Nanobody variants against the MTTase N-terminal domain of Aquifex aeolicus tRNA-2-methylthio-N(6)-dimethylallyladenosine synthase

The surface this nanobody covers runs from a helix bearing a tryptophan and basic side chains, across a loop and the edge of a short strand, to a second helix. It belongs to the MTTase N-terminal domain of tRNA-2-methylthio-N(6)-dimethylallyladenosine synthase from Aquifex aeolicus. All structures and effects on binding here are predictions, not measurements, and they may be mistaken.

Target sequence: KKFFIKTFGCQMNFNDSERIRGLLKTIGYEQTDNWEEADLIILNTCTIREKPDQKVLSHLGEYKKIKEKNPKALIAVAGCLAQRTGWELVKKAPVIDIMFSSFNMHQLPELINQAQA

Starting nanobody (VHH, 119 residues): EVQLVESGGGVVQPGGSLRLSCAASGFTFKDYDMSWVRQAPGKGPEWVSNISGKTIYQMYADSVKGRFTISRDNSKNTLYLQMNSLRPEDTALYYCAKDIPGGKSFDRSSQGTLVTVSS

Backbone model:
Amino acid sequence: KKFFIKTFGCQMNFNDSERIRGLLKTIGYEQTDNWEEADLIILNTCTIREKPDQKVLSHLGEYKKIKEKNPKALIAVAGCLAQRTGWELVKKAPVIDIMFSSFNMHQLPELINQAQA
Amino acid sequence: EVQLVESGGGVVQPGGSLRLSCAASGFTFKDYDMSWVRQAPGKGPEWVSNISGKTIYQMYADSVKGRFTISRDNSKNTLYLQMNSLRPEDTALYYCAKDIPGGKSFDRSSQGTLVTVSS
Repeated sequence: KKFFIKTFGCQMNFNDSERIRGLLKTIGYEQTDNWEEADLIILNTCTIREKPDQKVLSHLGEYKKIKEKNPKALIAVAGCLAQRTGWELVKKAPVIDIMFSSFNMHQLPELINQAQA
Repeated sequence: EVQLVESGGGVVQPGGSLRLSCAASGFTFKDYDMSWVRQAPGKGPEWVSNISGKTIYQMYADSVKGRFTISRDNSKNTLYLQMNSLRPEDTALYYCAKDIPGGKSFDRSSQGTLVTVSS
């Protein structure tokens, strides 16, 4: 299985992307640079306080097309989100299968299993 | 018809824990967001937590963040609330709701389960 990770914005997201890569490798994923090949796409964003970044919404609109070729592909959004902003994003972009933060990132393997059930 | 049956409430000392359950029937549980709401004696309803039906994501009221954990088991049509580090101000009737209580008045269709936190 392959994963693709897109990291937006701030320096703190760089460290989180490294942790995500490590977790996914321990459960048998390998990284791809081509989102069209991925079984899991992760957008790692720093949506700090207000509205979802327009770049995140634009990328979600593009990446959702993976589900046309691979309906089992998962799309996840990660970042340090205010809860309200995250909830609004989930409702605005129902293509998102998983949303998590640095707070519950260690649970990512479990979240993936839940999404596949 | 939609039925929601809460359980797991009781009397507990401050600092204690309880796990609430909500058994759901009469709808396709996995497709709906679910909520926990509580009502303390003499007060109006207060939203506690949501869990999304489609996306794996949860929200918490500030007063319970870090202490409470919402979860669901779609194979058992059951919603849960794990409550840790309980405080006297958590004393309330707890009930679950289908969907997120937006512009409605928290029209309760279930009995709820009473949680009392006292020494």

Residues are numbered sequentially along each chain, not by an antibody scheme. At the start, binder Asp33, Asn50, Ser52, Tyr57 and Met59 surround target Trp87, and Asp33 also forms a salt bridge with target Lys91. Binder Thr55 and Ile56 lie along target residues 96 to 99. Each mutant is made from, and compared with, the best design so far, called the incumbent. Substitutions are always in the binder.

Met59→Leu lowers predicted affinity. The methionine rests against target Gln83 and Trp87, whereas the mutant cannot be placed reliably on the target. Leucine is similarly hydrophobic, so its shape may be the difficulty. The starting design remains the incumbent.

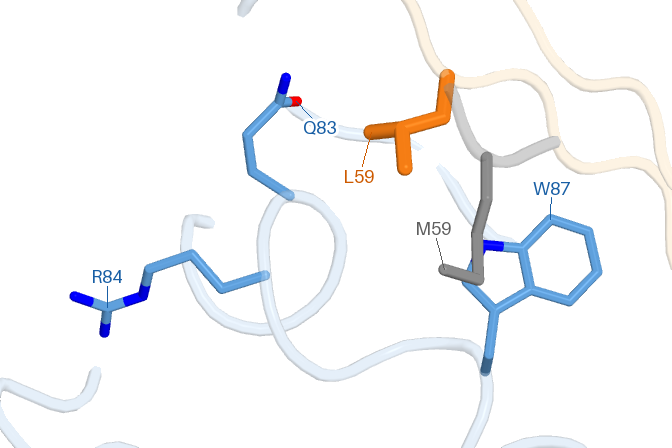
Met59→Leu, with the old side chain in gray, the new one in orange, and target Gln83, Arg84 and Trp87 in blue. The close-ups each come from a single predicted structure, whose polar contacts are dashed; the text goes by what most predictions agree on, which may be fewer bonds.

Asn50→Leu + Ile56→Asn also gives lower predicted affinity and is set aside. In the incumbent, Asn50 touches target Trp87. Binder Ile56 makes backbone-to-backbone hydrogen bonds with target Asp97 and Met99 while nestling among Ile98, Leu111, Gln114 and Ala115. A polar amide probably suits that largely nonpolar patch poorly, but the mutant has no trustworthy pose and the two effects cannot be separated.

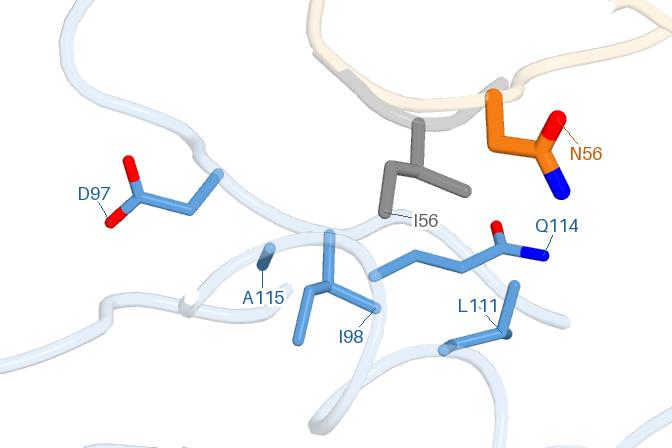
Ile56→Asn beside target Asp97, Ile98, Leu111, Gln114 and Ala115.

With Ile100→Asp, predicted affinity is higher. The isoleucine has no consistent contact with the target, while the aspartate forms a salt bridge with target Arg84 and both hydrogen-bonds to and lies against Trp87. Binder Met59 also gains contact with Arg84. The likely benefit is that a carboxylate can pair with the positive guanidinium and accept a hydrogen bond from an indole, neither of which a hydrocarbon can do. This mutant becomes the incumbent.

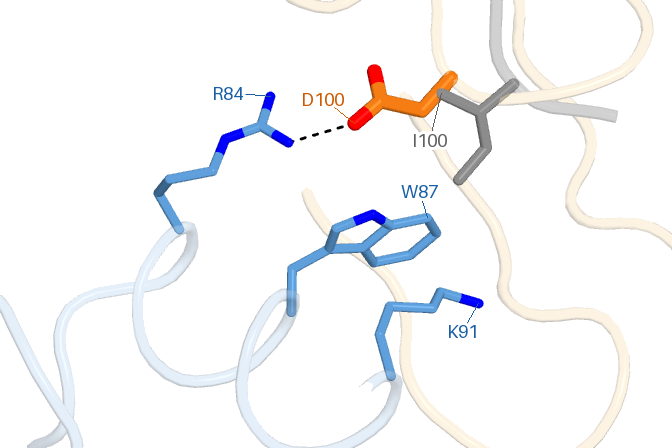
Ile100→Asp with target Arg84, Trp87 and Lys91.

Ile56→Thr + Asp100→Gln sends predicted affinity far lower, and neither substitution is kept. Threonine puts a hydroxyl where isoleucine meets target Ile98 and Leu111, and glutamine lacks the charge that pairs with target Arg84. Either could contribute, and the modelled complex is too uncertain to show what replaces the old contacts.

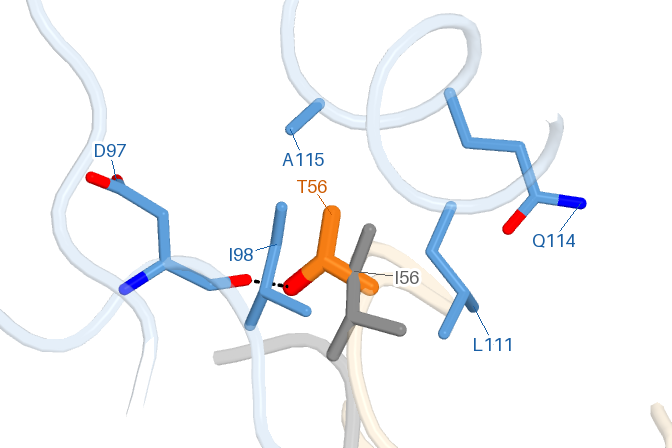
Ile56→Thr near target Asp97, Ile98, Leu111, Gln114 and Ala115.

Ile56→Thr alone likewise has far lower predicted affinity. No dependable pose emerges even with binder Asp100 present, so this substitution suffices for a large loss. Threonine keeps the β-branching of isoleucine but is smaller and more polar, which suggests that the patch between the target's strand and second helix needs nonpolar bulk. The incumbent keeps Ile56.

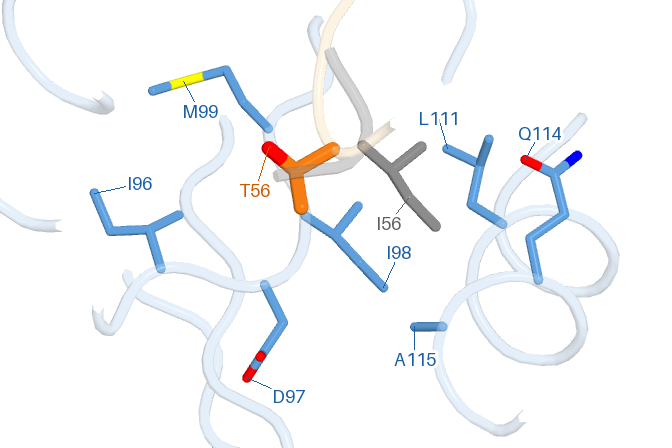
Ile56→Thr laid onto the earlier design's pose, with target Ile96 to Met99, Leu111, Gln114 and Ala115.

For Ser52→Thr + Tyr57→Trp, predicted affinity is much lower. The incumbent's Ser52 touches target Trp87, and its Tyr57 hydrogen-bonds to the backbone of target Gln83 while lying against Gly86, Trp87 and Met99. Both replacements are larger and may crowd the helix, though without a reliable placement this is only an inference. The pair is dropped.

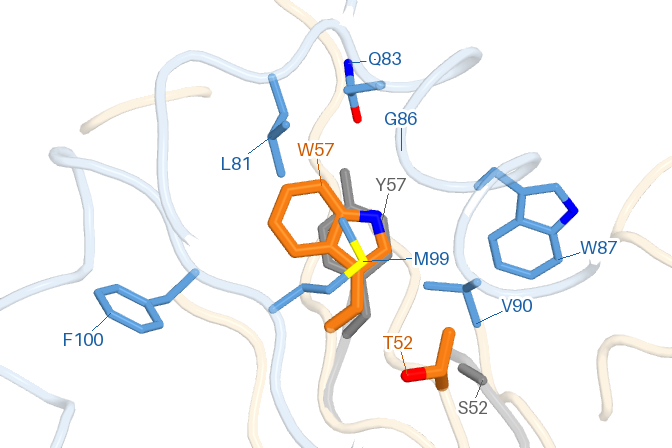
Ser52→Thr + Tyr57→Trp among target residues including Gln83, Gly86, Trp87, Val90 and Met99.

Ile56→Gly + Tyr57→Phe falls far below the incumbent in predicted affinity. Glycine removes the side chain that reaches target Ile98 and Leu111, and it may loosen the backbone that pairs with the strand. Phenylalanine keeps the ring but has no hydroxyl to offer the backbone of target Gln83. The mutant's position on the target is unresolved, as is each substitution's share of the loss.

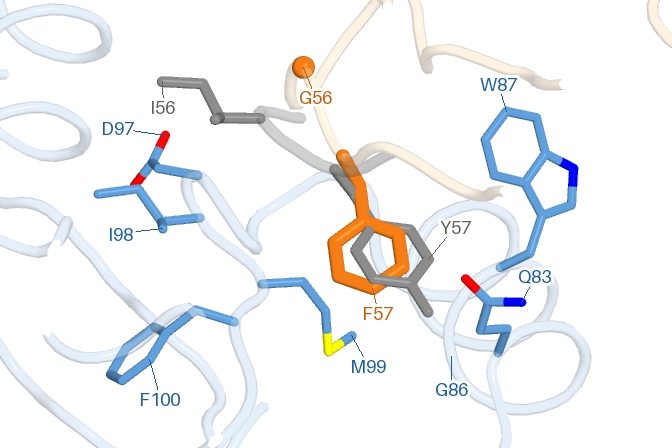
Ile56→Gly + Tyr57→Phe laid onto the earlier design's pose, with target Gln83, Gly86, Trp87 and Asp97 to Phe100.

Asn50→Asp + Ile56→Val lowers predicted affinity sharply, so the incumbent stands. Aspartate brings a charge to the contact with target Trp87, where shedding its water could be costly. Valine stays hydrophobic but has one carbon fewer to offer target Leu111 and its neighbours. No convincing complex is available to distinguish these explanations.

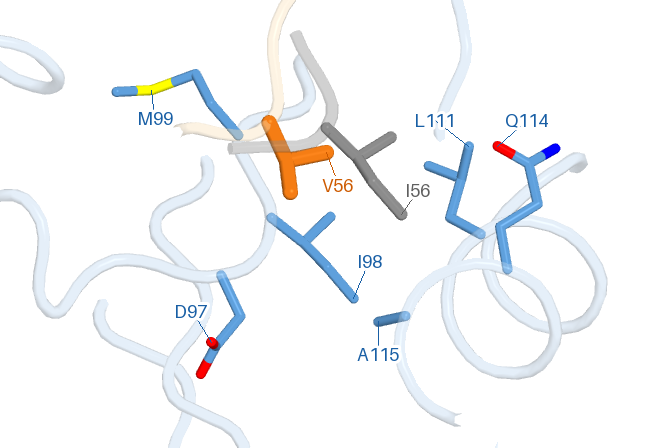
Ile56→Val laid onto the earlier design's pose, with target Asp97 to Met99, Leu111, Gln114 and Ala115.

Gly102→Phe raises predicted affinity. Glycine only grazes target Arg84, whereas the phenyl ring lies against both Arg84 and Trp87. An aromatic ring is a good partner for the flat groups of arginine and tryptophan. The salt bridge from binder Asp100 to Arg84 disappears, so the added packing appears to outweigh it. Phe102 is carried forward along with Asp100.

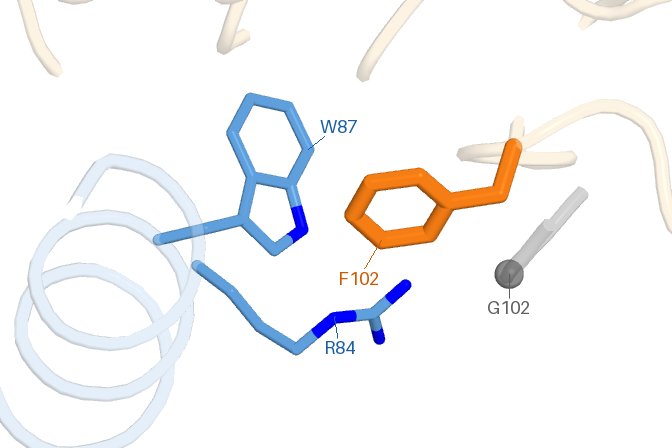
Gly102→Phe with target Arg84 and Trp87.

After Thr55→Asn, predicted affinity is far lower. Threonine fits against target Val90, Ile96, Asp97 and Ile98 and hydrogen-bonds to the backbone of Ile96. Asparagine holds no lasting contact with the target. Although it can form hydrogen bonds, it lacks the methyl group and compact branch that probably suit these aliphatic neighbours. Thr55 stays.

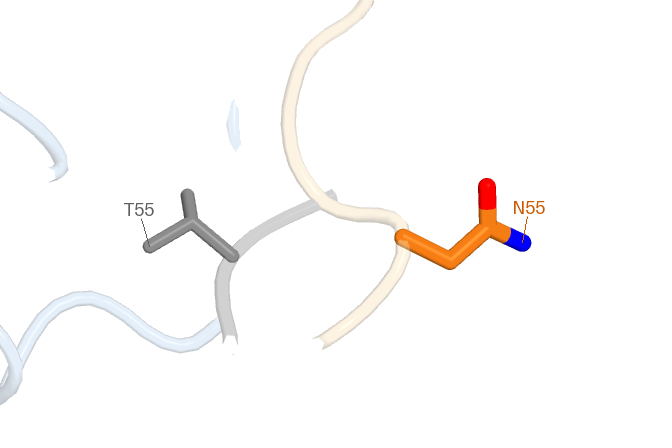
Thr55→Asn, with the old binder laid onto the new pose and no target residue near enough to draw.

Thr55→Ile also leaves predicted affinity far below the incumbent's. Isoleucine preserves the branch but adds bulk and loses the hydroxyl, and the mutant finds no well-defined pose. Taken with the asparagine result, this suggests that the site beside target Ile96 needs small size and hydrogen bonding in the same side chain.

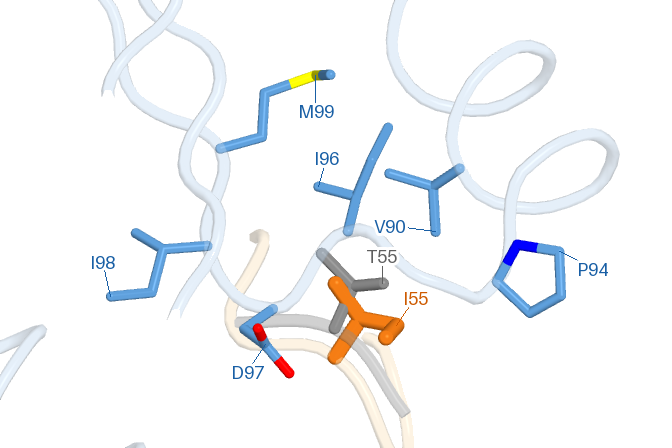
Thr55→Ile with target Val90, Pro94 and Ile96 to Met99.

Asn50→Ser leaves predicted affinity essentially unchanged. Serine touches target Trp87 just as asparagine does, so the amide seems dispensable when another small, neutral polar group takes its place. The incumbent retains Asn50.

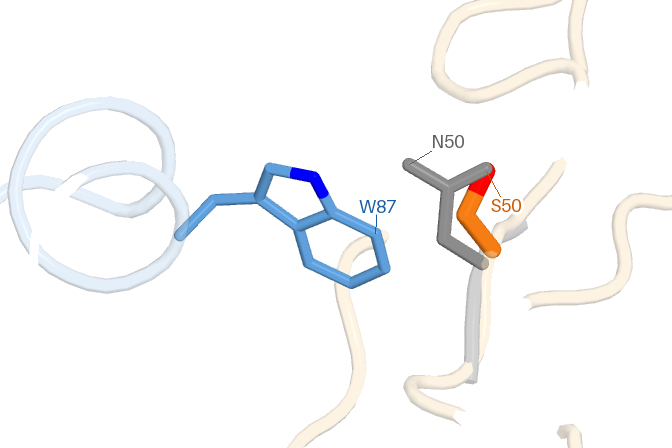
Asn50→Ser beside target Trp87.

Tyr57→Leu brings a steep drop in predicted affinity and is not kept. Tyrosine spans target Gly86, Trp87 and Met99 and reaches the backbone of Gln83 with a hydrogen bond, while the mutant's placement is uncertain. Leucine has neither the flat ring nor the hydroxyl, so hydrophobicity alone appears insufficient here.

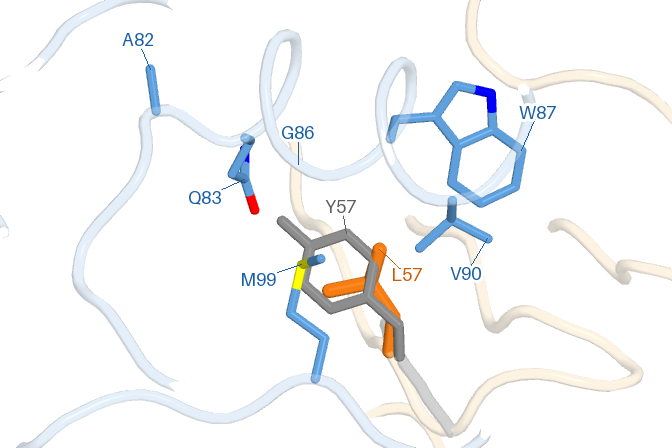
Tyr57→Leu with target Ala82, Gln83, Gly86, Trp87, Val90 and Met99.

Ser52→Ala + Met59→Val has higher predicted affinity and becomes the incumbent. Alanine keeps serine's contact with target Trp87, and valine keeps methionine's contacts with target Gln83 and Trp87 but not Arg84. These contacts do not explain the gain, and neither substitution is tested alone. Compact nonpolar groups may settle more easily around the indole. Since leucine at binder position 59 lowers predicted affinity in the starting design, any benefit of valine would probably depend on shape or context.

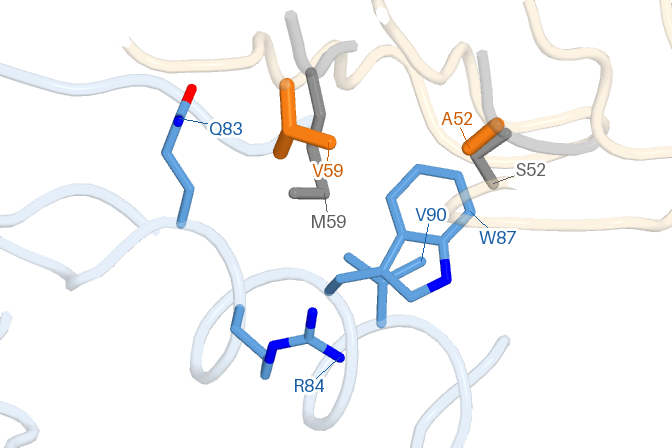
Ser52→Ala + Met59→Val with target Gln83, Arg84, Trp87 and Val90.

With Ile56→Met + Tyr57→Met, predicted affinity is much lower. Binder Met56 still reaches target Leu111 and Gln114, but it loses Ile98, Ala115 and the backbone hydrogen bonds to Asp97 and Met99. Binder Met57 touches target Gln83, Gly86, Trp87, Val90 and Met99 without tyrosine's hydrogen bond. Nearby, binder Thr55 trades its bond to the backbone of target Ile96 for backbone pairing with Met99. Binder Lys54 gains a hydrogen bond to the backbone of target Pro94, and binder Gln58 gains one to target Asn104. The loop seems to slip along the strand into an arrangement whose new bonds do not repay the losses. The incumbent is unchanged.

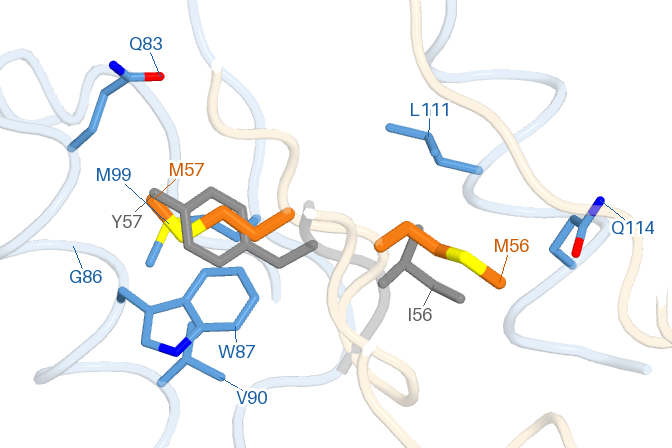
Ile56→Met + Tyr57→Met with target Gln83, Gly86, Trp87, Val90, Met99, Leu111 and Gln114.

Asn50→Asp + Tyr57→Met yields far lower predicted affinity and is discarded. It puts a charge where asparagine meets target Trp87 and removes the tyrosine that bonds to the backbone of target Gln83. No credible pose results. Both substitutions occur in other unfavorable pairs, but neither is tried alone.

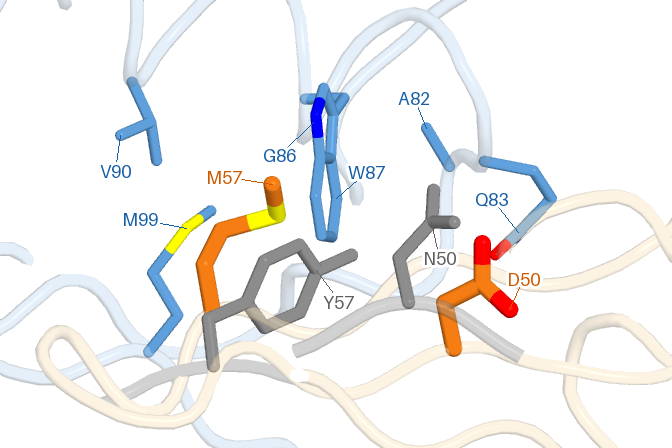
Asn50→Asp + Tyr57→Met with target Ala82, Gln83, Gly86, Trp87, Val90 and Met99.

The best design of the series carries Ser52→Ala + Met59→Val + Ile100→Asp + Gly102→Phe. Its predicted affinity is far higher than that of the start, and its interface is modelled with confidence.

Final sequence: EVQLVESGGGVVQPGGSLRLSCAASGFTFKDYDMSWVRQAPGKGPEWVSNIAGKTIYQVYADSVKGRFTISRDNSKNTLYLQMNSLRPEDTALYYCAKDDPFGKSFDRSSQGTLVTVSS

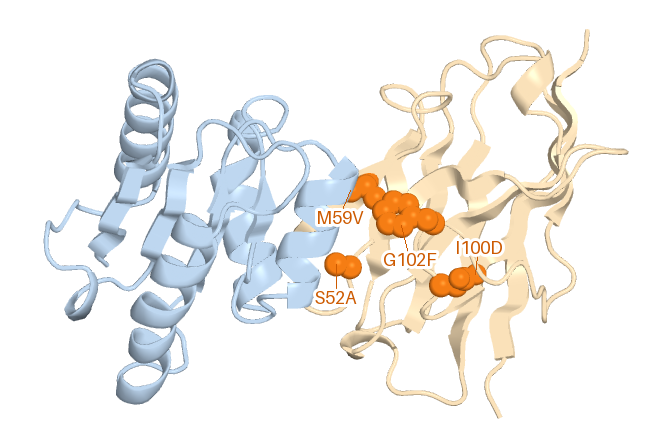
The final complex, with the target in pale blue, the binder in pale orange and side chains that differ from the start as orange spheres.

The predictions favor a binder that pairs with the target's strand edge and encloses target Trp87. Along the strand and the adjoining helices, they call for a small, branched hydrogen-bonding residue at binder position 55 (Thr), branched nonpolar bulk at 56 (Ile), and a ring with a hydroxyl at 57 (Tyr). Every mutant that alters this stretch has lower predicted affinity, usually by a wide margin.

Around Trp87, the predictions favor compact binder Ala52 and Val59 as a pair, neutral Asn or Ser at 50, and aromatic Phe102, which also covers target Arg84. Asp is preferred to Ile at binder position 100 when introduced, although it has no steady contact in the final model, where binder Pro101 touches Trp87. Binder Asp33 keeps its salt bridge to target Lys91, the backbone of binder Tyr60 bonds to target Gln83, and binder Lys104 sits near the like charge of Arg84, but none of these is varied. The changes to avoid, on these predictions, are Asn or Ile at 55, Thr at 56, and Leu at 57 or 59. Asp at 50 and the other replacements at 56 and 57 are also suspect, though the evidence against them comes only from double mutants.